A proline set within a helix is the landmark of this site on a DUF4286 domain-containing protein from Bacteroidota. With no backbone NH to continue the helix's hydrogen bonding, and a nonpolar ring for a side chain, it is an unusual feature for a binder to meet. The binder here is a 126-residue nanobody. All structures and binding effects below come from computation, not experiment.

Target: MIIYNVTVKVESDIADEWVSWMKKEHMPDLMTTGLFTDSRLCRLLEQDELEGRTYVAQYFCNSIDDYNRYISDHAQGMRDKGFARFGNKFIAFRTIMEIE

Starting nanobody: QVQLVESGGGLVQAGGSLRLSCAASGNIDDVYYMGWYRQTPGSQRELVATINMGKSEYAGNTNYVDSVKGRFTISGDNAKNTVYLQMSSLKPEDTAVYYCNLLMLDESTGIFKLYWGQGTQVTVSS

Predicted starting complex, target first:
Amino acid sequence: MIIYNVTVKVESDIADEWVSWMKKEHMPDLMTTGLFTDSRLCRLLEQDELEGRTYVAQYFCNSIDDYNRYISDHAQGMRDKGFARFGNKFIAFRTIMEIE
Amino acid sequence: QVQLVESGGGLVQAGGSLRLSCAASGNIDDVYYMGWYRQTPGSQRELVATINMGKSEYAGNTNYVDSVKGRFTISGDNAKNTVYLQMSSLKPEDTAVYYCNLLMLDESTGIFKLYWGQGTQVTVSS
Repeated sequence: MIIYNVTVKVESDIADEWVSWMKKEHMPDLMTTGLFTDSRLCRLLEQDELEGRTYVAQYFCNSIDDYNRYISDHAQGMRDKGFARFGNKFIAFRTIMEIE
Repeated sequence: QVQLVESGGGLVQAGGSLRLSCAASGNIDDVYYMGWYRQTPGSQRELVATINMGKSEYAGNTNYVDSVKGRFTISGDNAKNTVYLQMSSLKPEDTAVYYCNLLMLDESTGIFKLYWGQGTQVTVSS
């Protein structure tokens, strides 16, 4: 089991709108690629929030091959949608993890 | 906990029509999307069509892969948690196992989960 883990720092003035967009549109868009089995959005606690809020979106894959398909076929389009909506008001850091 | 059952597959001649159905049962909560995907042996599973089954302003919105536009129509029945695929002007290249899926939000945990059916064979002969 693979986790596509996206840590996002979001400027405070757009954070509520960004969370709403994530849950209503963006996360469902990723899920409908058929490459992820589950996803969730968490707020990262115990962080300095003076420069924004930090969230973690986790997308679960059955295999590294499904992740590689997502990166190859969909990821750029999904990143373009985020930039078109919010510009540089959020910054994403991406990691890939395997469940031991 | 959630089961998806596809039906309506079979053998049909090129130019013919089929109607696929997929019914979801079990512990159903907030359904966001249902869709159809297809797969041939040795190939990756391909998106065919999706429909927004939710309650937002996007409800009823559909999406299709280019190769089926104008030939296939997806529709949904929210009351029955059922999705249909009307397939017309069928071609041999439409031959595949067709899978239904459902995207659900579990409101108690905040987790999106994708459920798959077992698939139904569609065979289009020339």

Numbering runs sequentially along each chain, rather than by an antibody scheme.

That proline is the target's P28, and the nanobody starts with Y32, Y33, L103 and F112 against it. In CDR3, the backbones of F112 and L114 hydrogen-bond to those of target S39 and T37, along a strand. Nanobody Y58 meets target E25, while framework residues Y37, Q44 and W116 reach target T32, R69 and G34, respectively. Every swap is made in the nanobody, on the best design so far, and judged against that design.

## L114N in CDR3

Problem: What is the expected affinity change for the L114N variant?

Solution: A large predicted decrease. Leucine rests against target G34 and T37 while its backbone bonds to T37. With asparagine, no reliable binding pose emerges. Glycine leaves the target's backbone exposed, and a polar amide may be a poor cover for that surface.

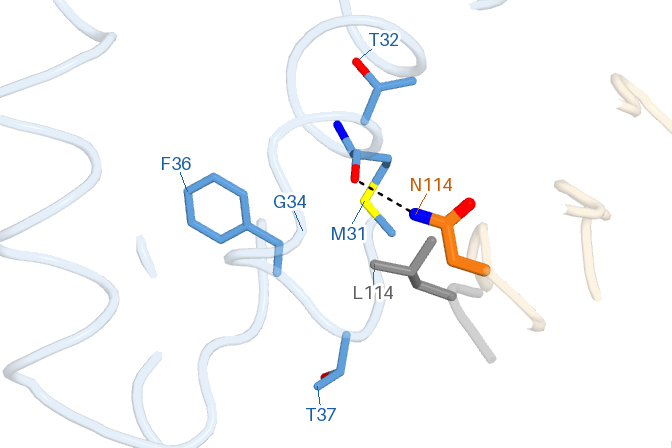
Nanobody L114N near target M31, G34 and T37, with the old side chain in gray, the new one in orange and target residues in blue. These views use one predicted model apiece and draw its polar contacts as dashes; the discussion ignores those that don't recur across predictions.

## K113R in CDR3

Problem: Up, down, or flat: predicted binding after K113R?

Solution: Up. Lysine only grazes target T37 and D38, whereas arginine lies against D38 and forms a salt bridge with it. Both are positive, so the gain probably comes from arginine's longer reach and broad guanidinium group. K113R is carried forward.

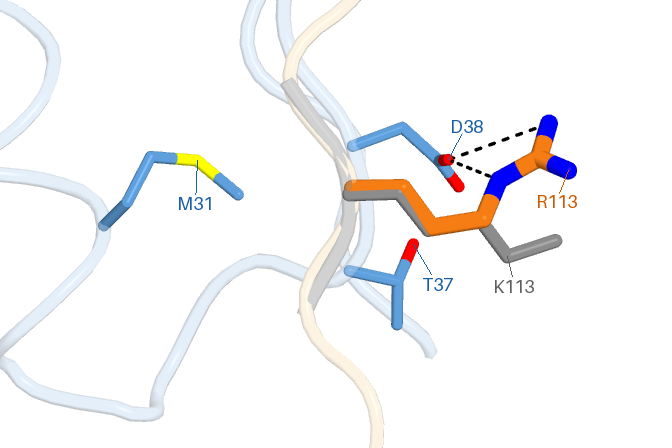
The K113R swap beside target T37 and D38.

## R113H in CDR3

Problem: Verdict on R113H?

Solution: Strongly detrimental, by prediction. Histidine, shorter and mostly uncharged, gives up the salt bridge to target D38 and finds no lasting partner. Nanobody L114 also loses its hold on target G34 and T37, and Y32 leaves P28. New contacts from nanobody Y33 to target K24, and from Y37 and T50 to target T32, evidently do not compensate.

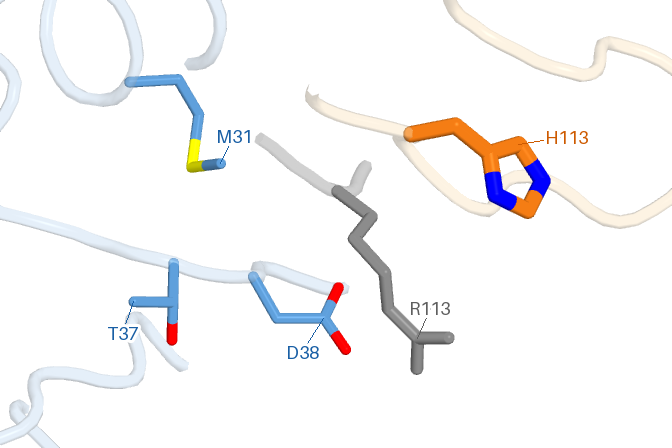
The R113H swap with target T37 and D38.

## L114S in CDR3

Problem: Predict the consequence of L114S for target engagement.

Solution: Probably much weaker engagement. Leucine's contact with target G34 and backbone bond to T37 give way to a complex that cannot be placed with confidence. Serine could make the same backbone bond in principle, which suggests that the leucine side chain helps hold this stretch in place.

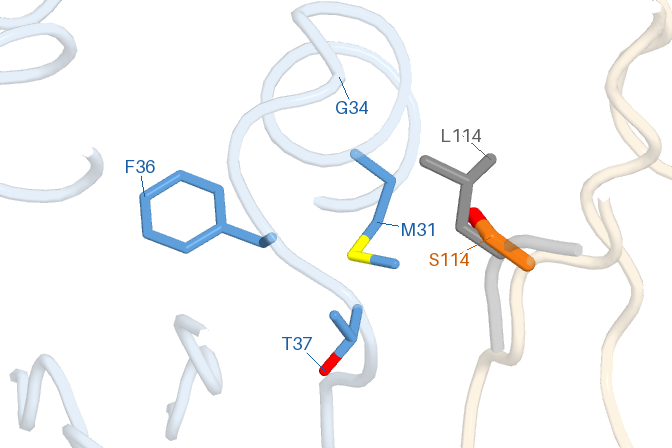
The L114S swap near target G34, F36 and T37.

## E107Q in CDR3

Problem: How is affinity expected to change for the E107Q variant?

Solution: A large decrease is predicted. The swap removes a negative charge, but neither side chain touches the target consistently. Elsewhere, nanobody W116 loses contact with target G34. The contacts offer no clear explanation for so large an effect.

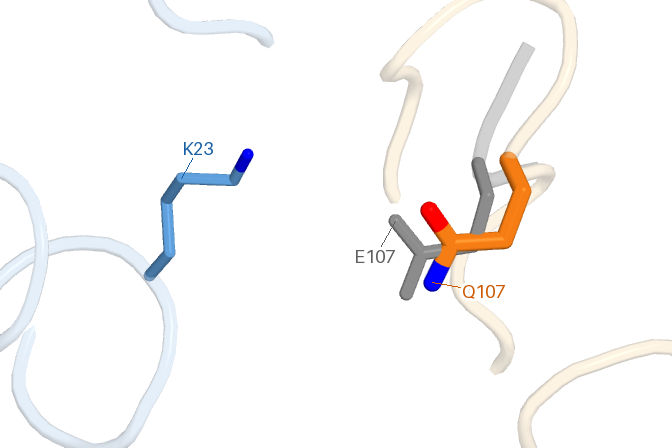
The E107Q swap, shown with target K23.

## I111E in CDR3

Problem: Does I111E send predicted binding up, down, or leave it flat?

Solution: Far down. Isoleucine brushes target D38, S39 and R40. Glutamate keeps no stable contact, even with the positive R40 nearby, and nanobody W116 comes off target G34. Repulsion from D38 could contribute, but this variant changes shape as well as charge.

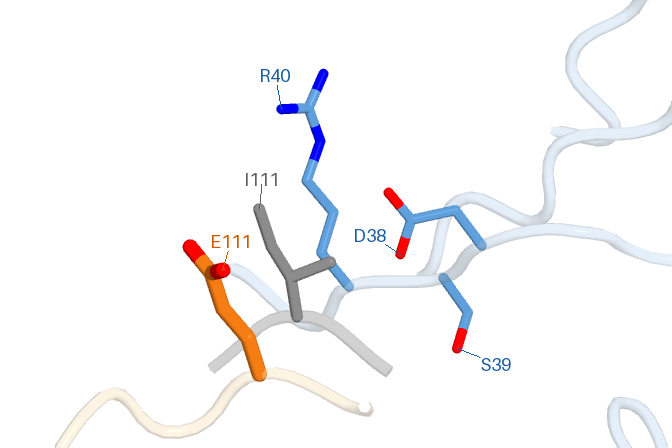
The I111E swap beside target D38, S39 and R40.

## F112L in CDR3

Problem: What is the verdict on F112L?

Solution: Predicted to be strongly detrimental. Phenylalanine spans target K23, M27 and P28. Leucine keeps M27, P28 and the backbone bond to S39, but trades K23 for M31, while nanobody I111 settles against target D38. The smaller side chain may cover this stretch of helix less well than a flat ring.

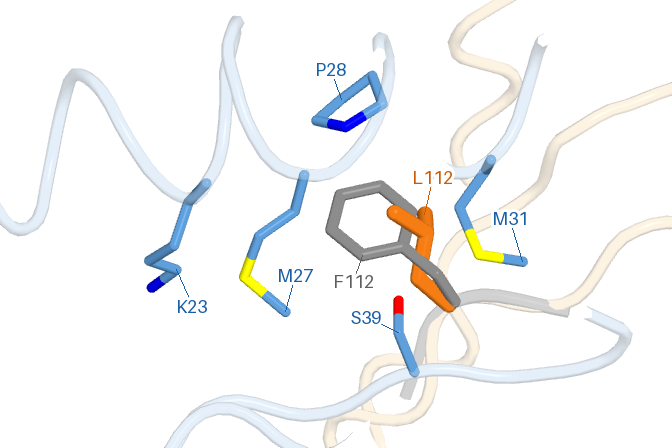
The F112L swap among target K23, M27, P28, M31 and S39.

## T50S in CDR2

Problem: What should T50S do to target engagement?

Solution: Probably weaken it. Threonine makes glancing contact with target T32, and serine, a methyl group smaller, makes none that lasts. That methyl may fill a little space at the interface or steady the nanobody's own strand.

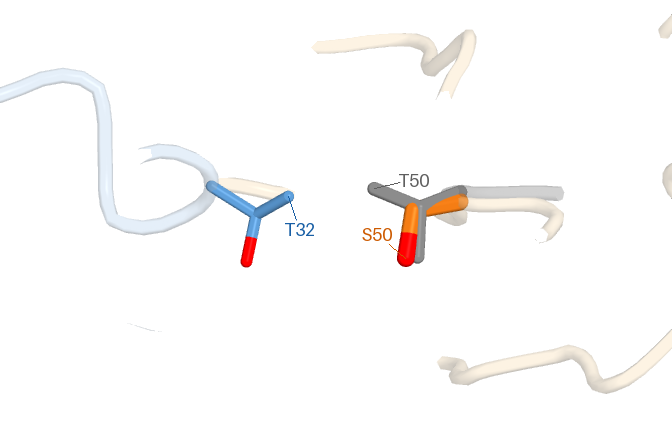
The T50S swap opposite target T32.

## Y33R in CDR1

Problem: What affinity change is expected for the Y33R variant?

Solution: A large predicted decrease. Tyrosine lies against target P28 and T32. Arginine still touches P28, hydrogen-bonds to its backbone and to T32, and forms a salt bridge with target D29. Nanobody L47 also gains target T32, and E57 and Y58 gain K24.

But nanobody Y32 leaves P28, Y58 loses its hydrogen bond to E25, and R113 no longer lies against D38. The likely lesson is that new polar bonds can cost more than they return when they disturb the rest of the fit.

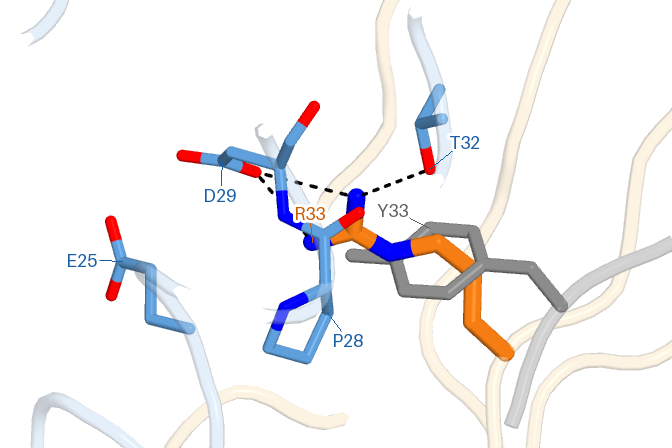
The Y33R swap with target P28, D29 and T32.

## Y32L in CDR1

Problem: Up, down, or flat: modelled binding after Y32L?

Solution: Up. Tyrosine presses on target P28, whereas leucine only skims it, and nanobody F112 gains contact with target S39. Less bulk here may let CDR3 sit better against the strand. Y32L joins K113R in the best design so far.

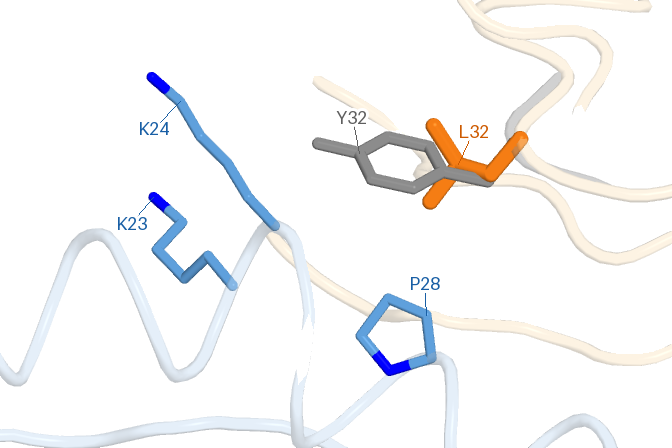
The Y32L swap near target K23, K24 and P28.

## F112L alongside L32

Problem: Verdict on F112L, now that the nanobody carries L32?

Solution: Detrimental in the prediction, though less severely than before. Leucine again keeps target M27 and P28 and picks up M31. It loses K23 and the close fit against S39, although the backbone bond survives. Nanobody Y58 also lets go of target E25. Both backgrounds point to a preference for the ring.

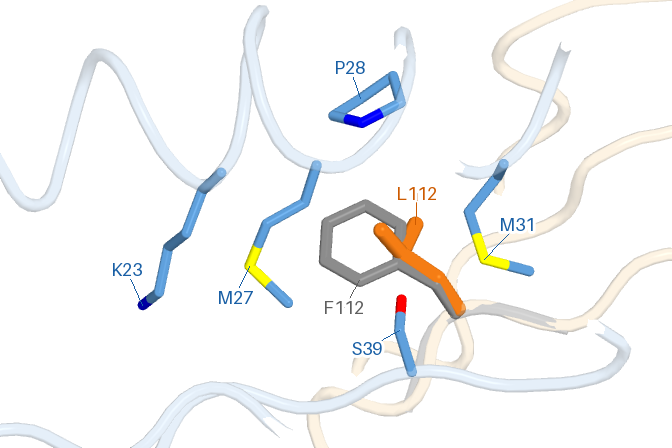
The F112L swap in the L32 design, with target K23, M27, P28, M31 and S39.

## Y58R in CDR2

Problem: Predict how Y58R affects target engagement.

Solution: Probably no real change. Tyrosine touches target E25 and hydrogen-bonds to it. Arginine stays against E25 but exchanges that bond for a salt bridge with D29. This acidic patch seems to accept either arrangement, and Y58 stays.

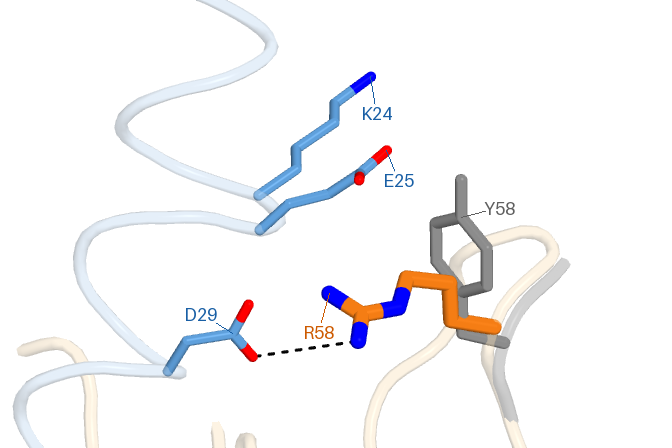
The Y58R swap facing target E25 and D29.

## I111Q in CDR3

Problem: What is the expected effect on affinity of I111Q?

Solution: A large computed decrease. Glutamine still brushes target D38 and S39 but loses isoleucine's light touch on R40, too small a change to explain the result. Since glutamine is neutral, charge is unlikely to be the whole problem with I111E. The length they share may matter.

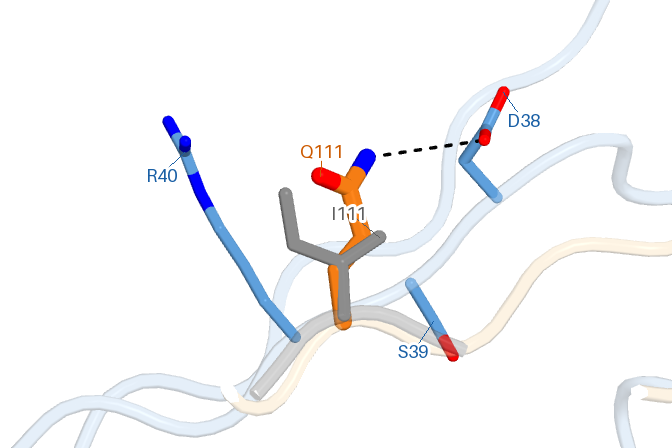
The I111Q swap beside target D38, S39 and R40.

## L114F in CDR3

Problem: After L114F, is predicted binding up, down, or flat?

Solution: Sharply down. Where leucine covers target G34 and makes its backbone bond to T37, phenylalanine yields no dependable pose. Being hydrophobic is apparently not enough. Together with asparagine and serine, this suggests a spot that needs both leucine's nonpolar character and its shape.

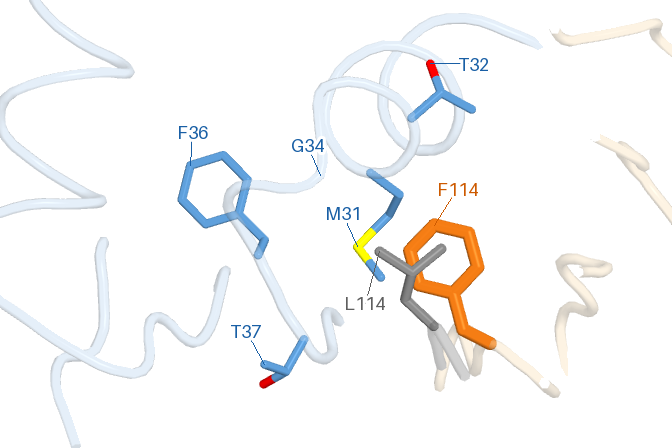
The L114F swap near target M31, G34 and T37.

## L103P in CDR3

Problem: And the verdict on L103P?

Solution: Strongly detrimental, as modelled. Proline keeps leucine's contacts with target P28 and M31 and adds T32, while nanobody Y33 gains target D29 and Y37 gains T33. However, nanobody Y58 loses its hydrogen bond to E25, and F112 its close fit against S39. Proline restricts the backbone and lacks an NH, so it may distort the base of CDR3.

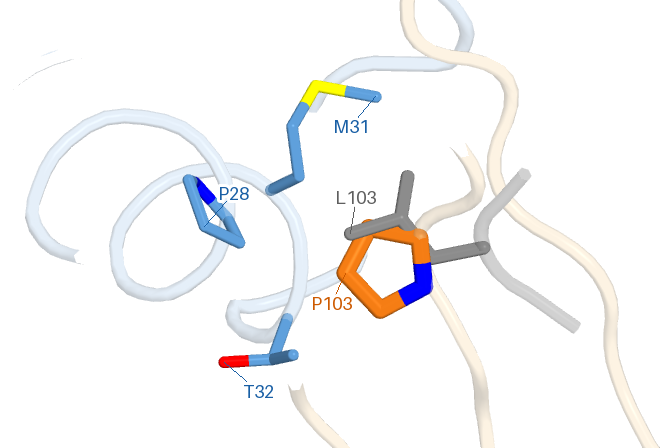
The L103P swap against target P28, M31 and T32.

## I111N in CDR3

Problem: Predict the consequence of I111N for target engagement.

Solution: Probably little or no change. Asparagine replaces isoleucine's faint contacts along target D38, S39 and R40 with firmer contact on R40. Polarity itself thus seems acceptable, and asparagine may fit because it is shorter than glutamate or glutamine. The best design so far keeps I111.

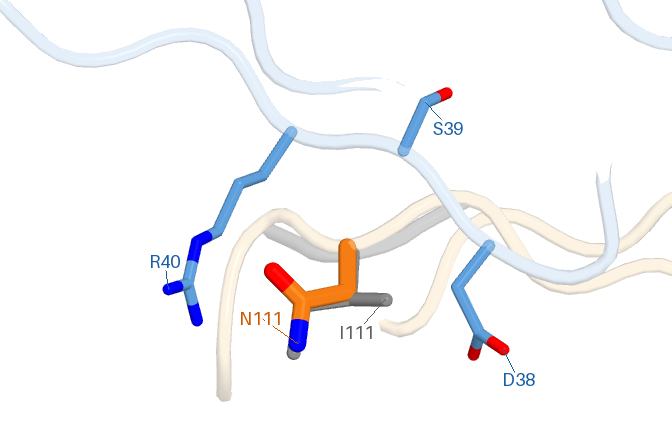
The I111N swap with target D38, S39 and R40.

## R113Y in CDR3

Problem: What change in affinity is expected for the R113Y variant?

Solution: A large predicted decrease. Arginine has its salt bridge to target D38, while the tyrosine variant has no convincing pose at all. As with histidine, a ring seems a poor substitute for a long, flexible, positive side chain.

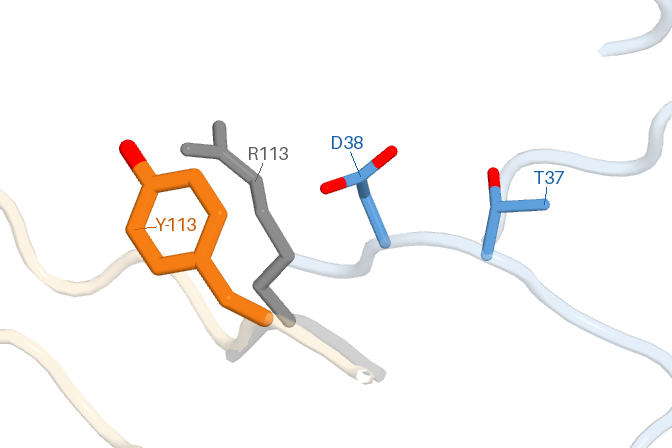
The R113Y swap beside target T37 and D38.

## F112G in CDR3

Problem: Up, down, or flat: predicted binding after F112G?

Solution: Down. Glycine preserves the backbone bond to target S39 but gives up all of phenylalanine's packing on K23, M27, P28 and S39. Nanobody L32 now rests on P28, and E107 makes a backbone hydrogen bond to target K23. These may soften the loss, which could be why removing the side chain fares no worse than leucine does.

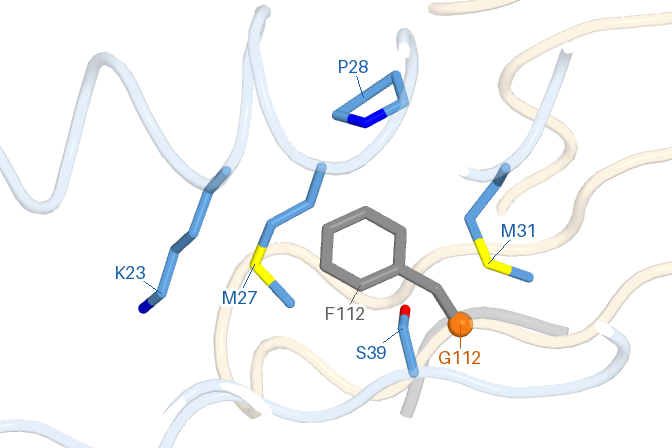
The F112G swap among target K23, M27, P28 and S39.

## What this target wants

The best design overall carries Y32L and K113R, and its predicted binding is far better than that of the start, with a confidently modelled interface.

Final nanobody: QVQLVESGGGLVQAGGSLRLSCAASGNIDDVLYMGWYRQTPGSQRELVATINMGKSEYAGNTNYVDSVKGRFTISGDNAKNTVYLQMSSLKPEDTAVYYCNLLMLDESTGIFRLYWGQGTQVTVSS

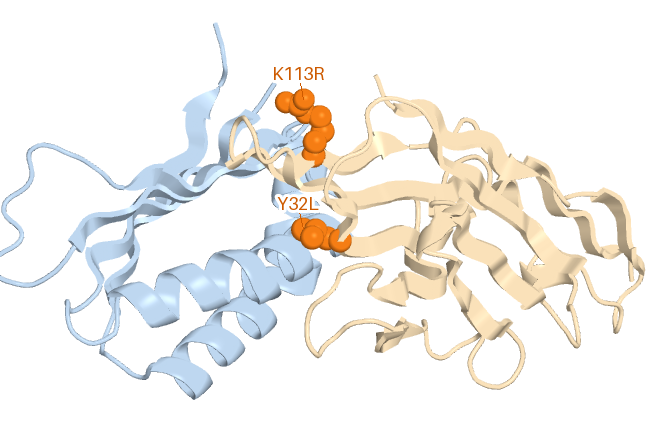
The final complex, with the target in pale blue, the nanobody in pale orange, and the changed side chains L32 and R113 as orange spheres.

The predictions favor a CDR3 that lies along the target's strand, with backbone bonds to T37 and S39. On the nanobody, that calls for aromatic F112 across target K23, M27 and P28, arginine at 113 for target D38, and leucine at 114 over target G34. Around the target's proline, they favor nanobody Y33 and L103, with leucine rather than tyrosine at 32.

There is some latitude at nanobody 58, where tyrosine and arginine score alike, and at 111, which accepts isoleucine or asparagine. Nanobody T50 and E107 are best kept despite making little or no contact. Framework Y37, Q44 and W116 also contribute contacts, but their alternatives are untested.

The predictions argue against glutamate or glutamine at nanobody 111, leucine or glycine at 112, rings at 113, polar or aromatic replacements at 114, proline at 103 and arginine at 33. As the last two show, extra contacts at one position are no guarantee of better predicted binding.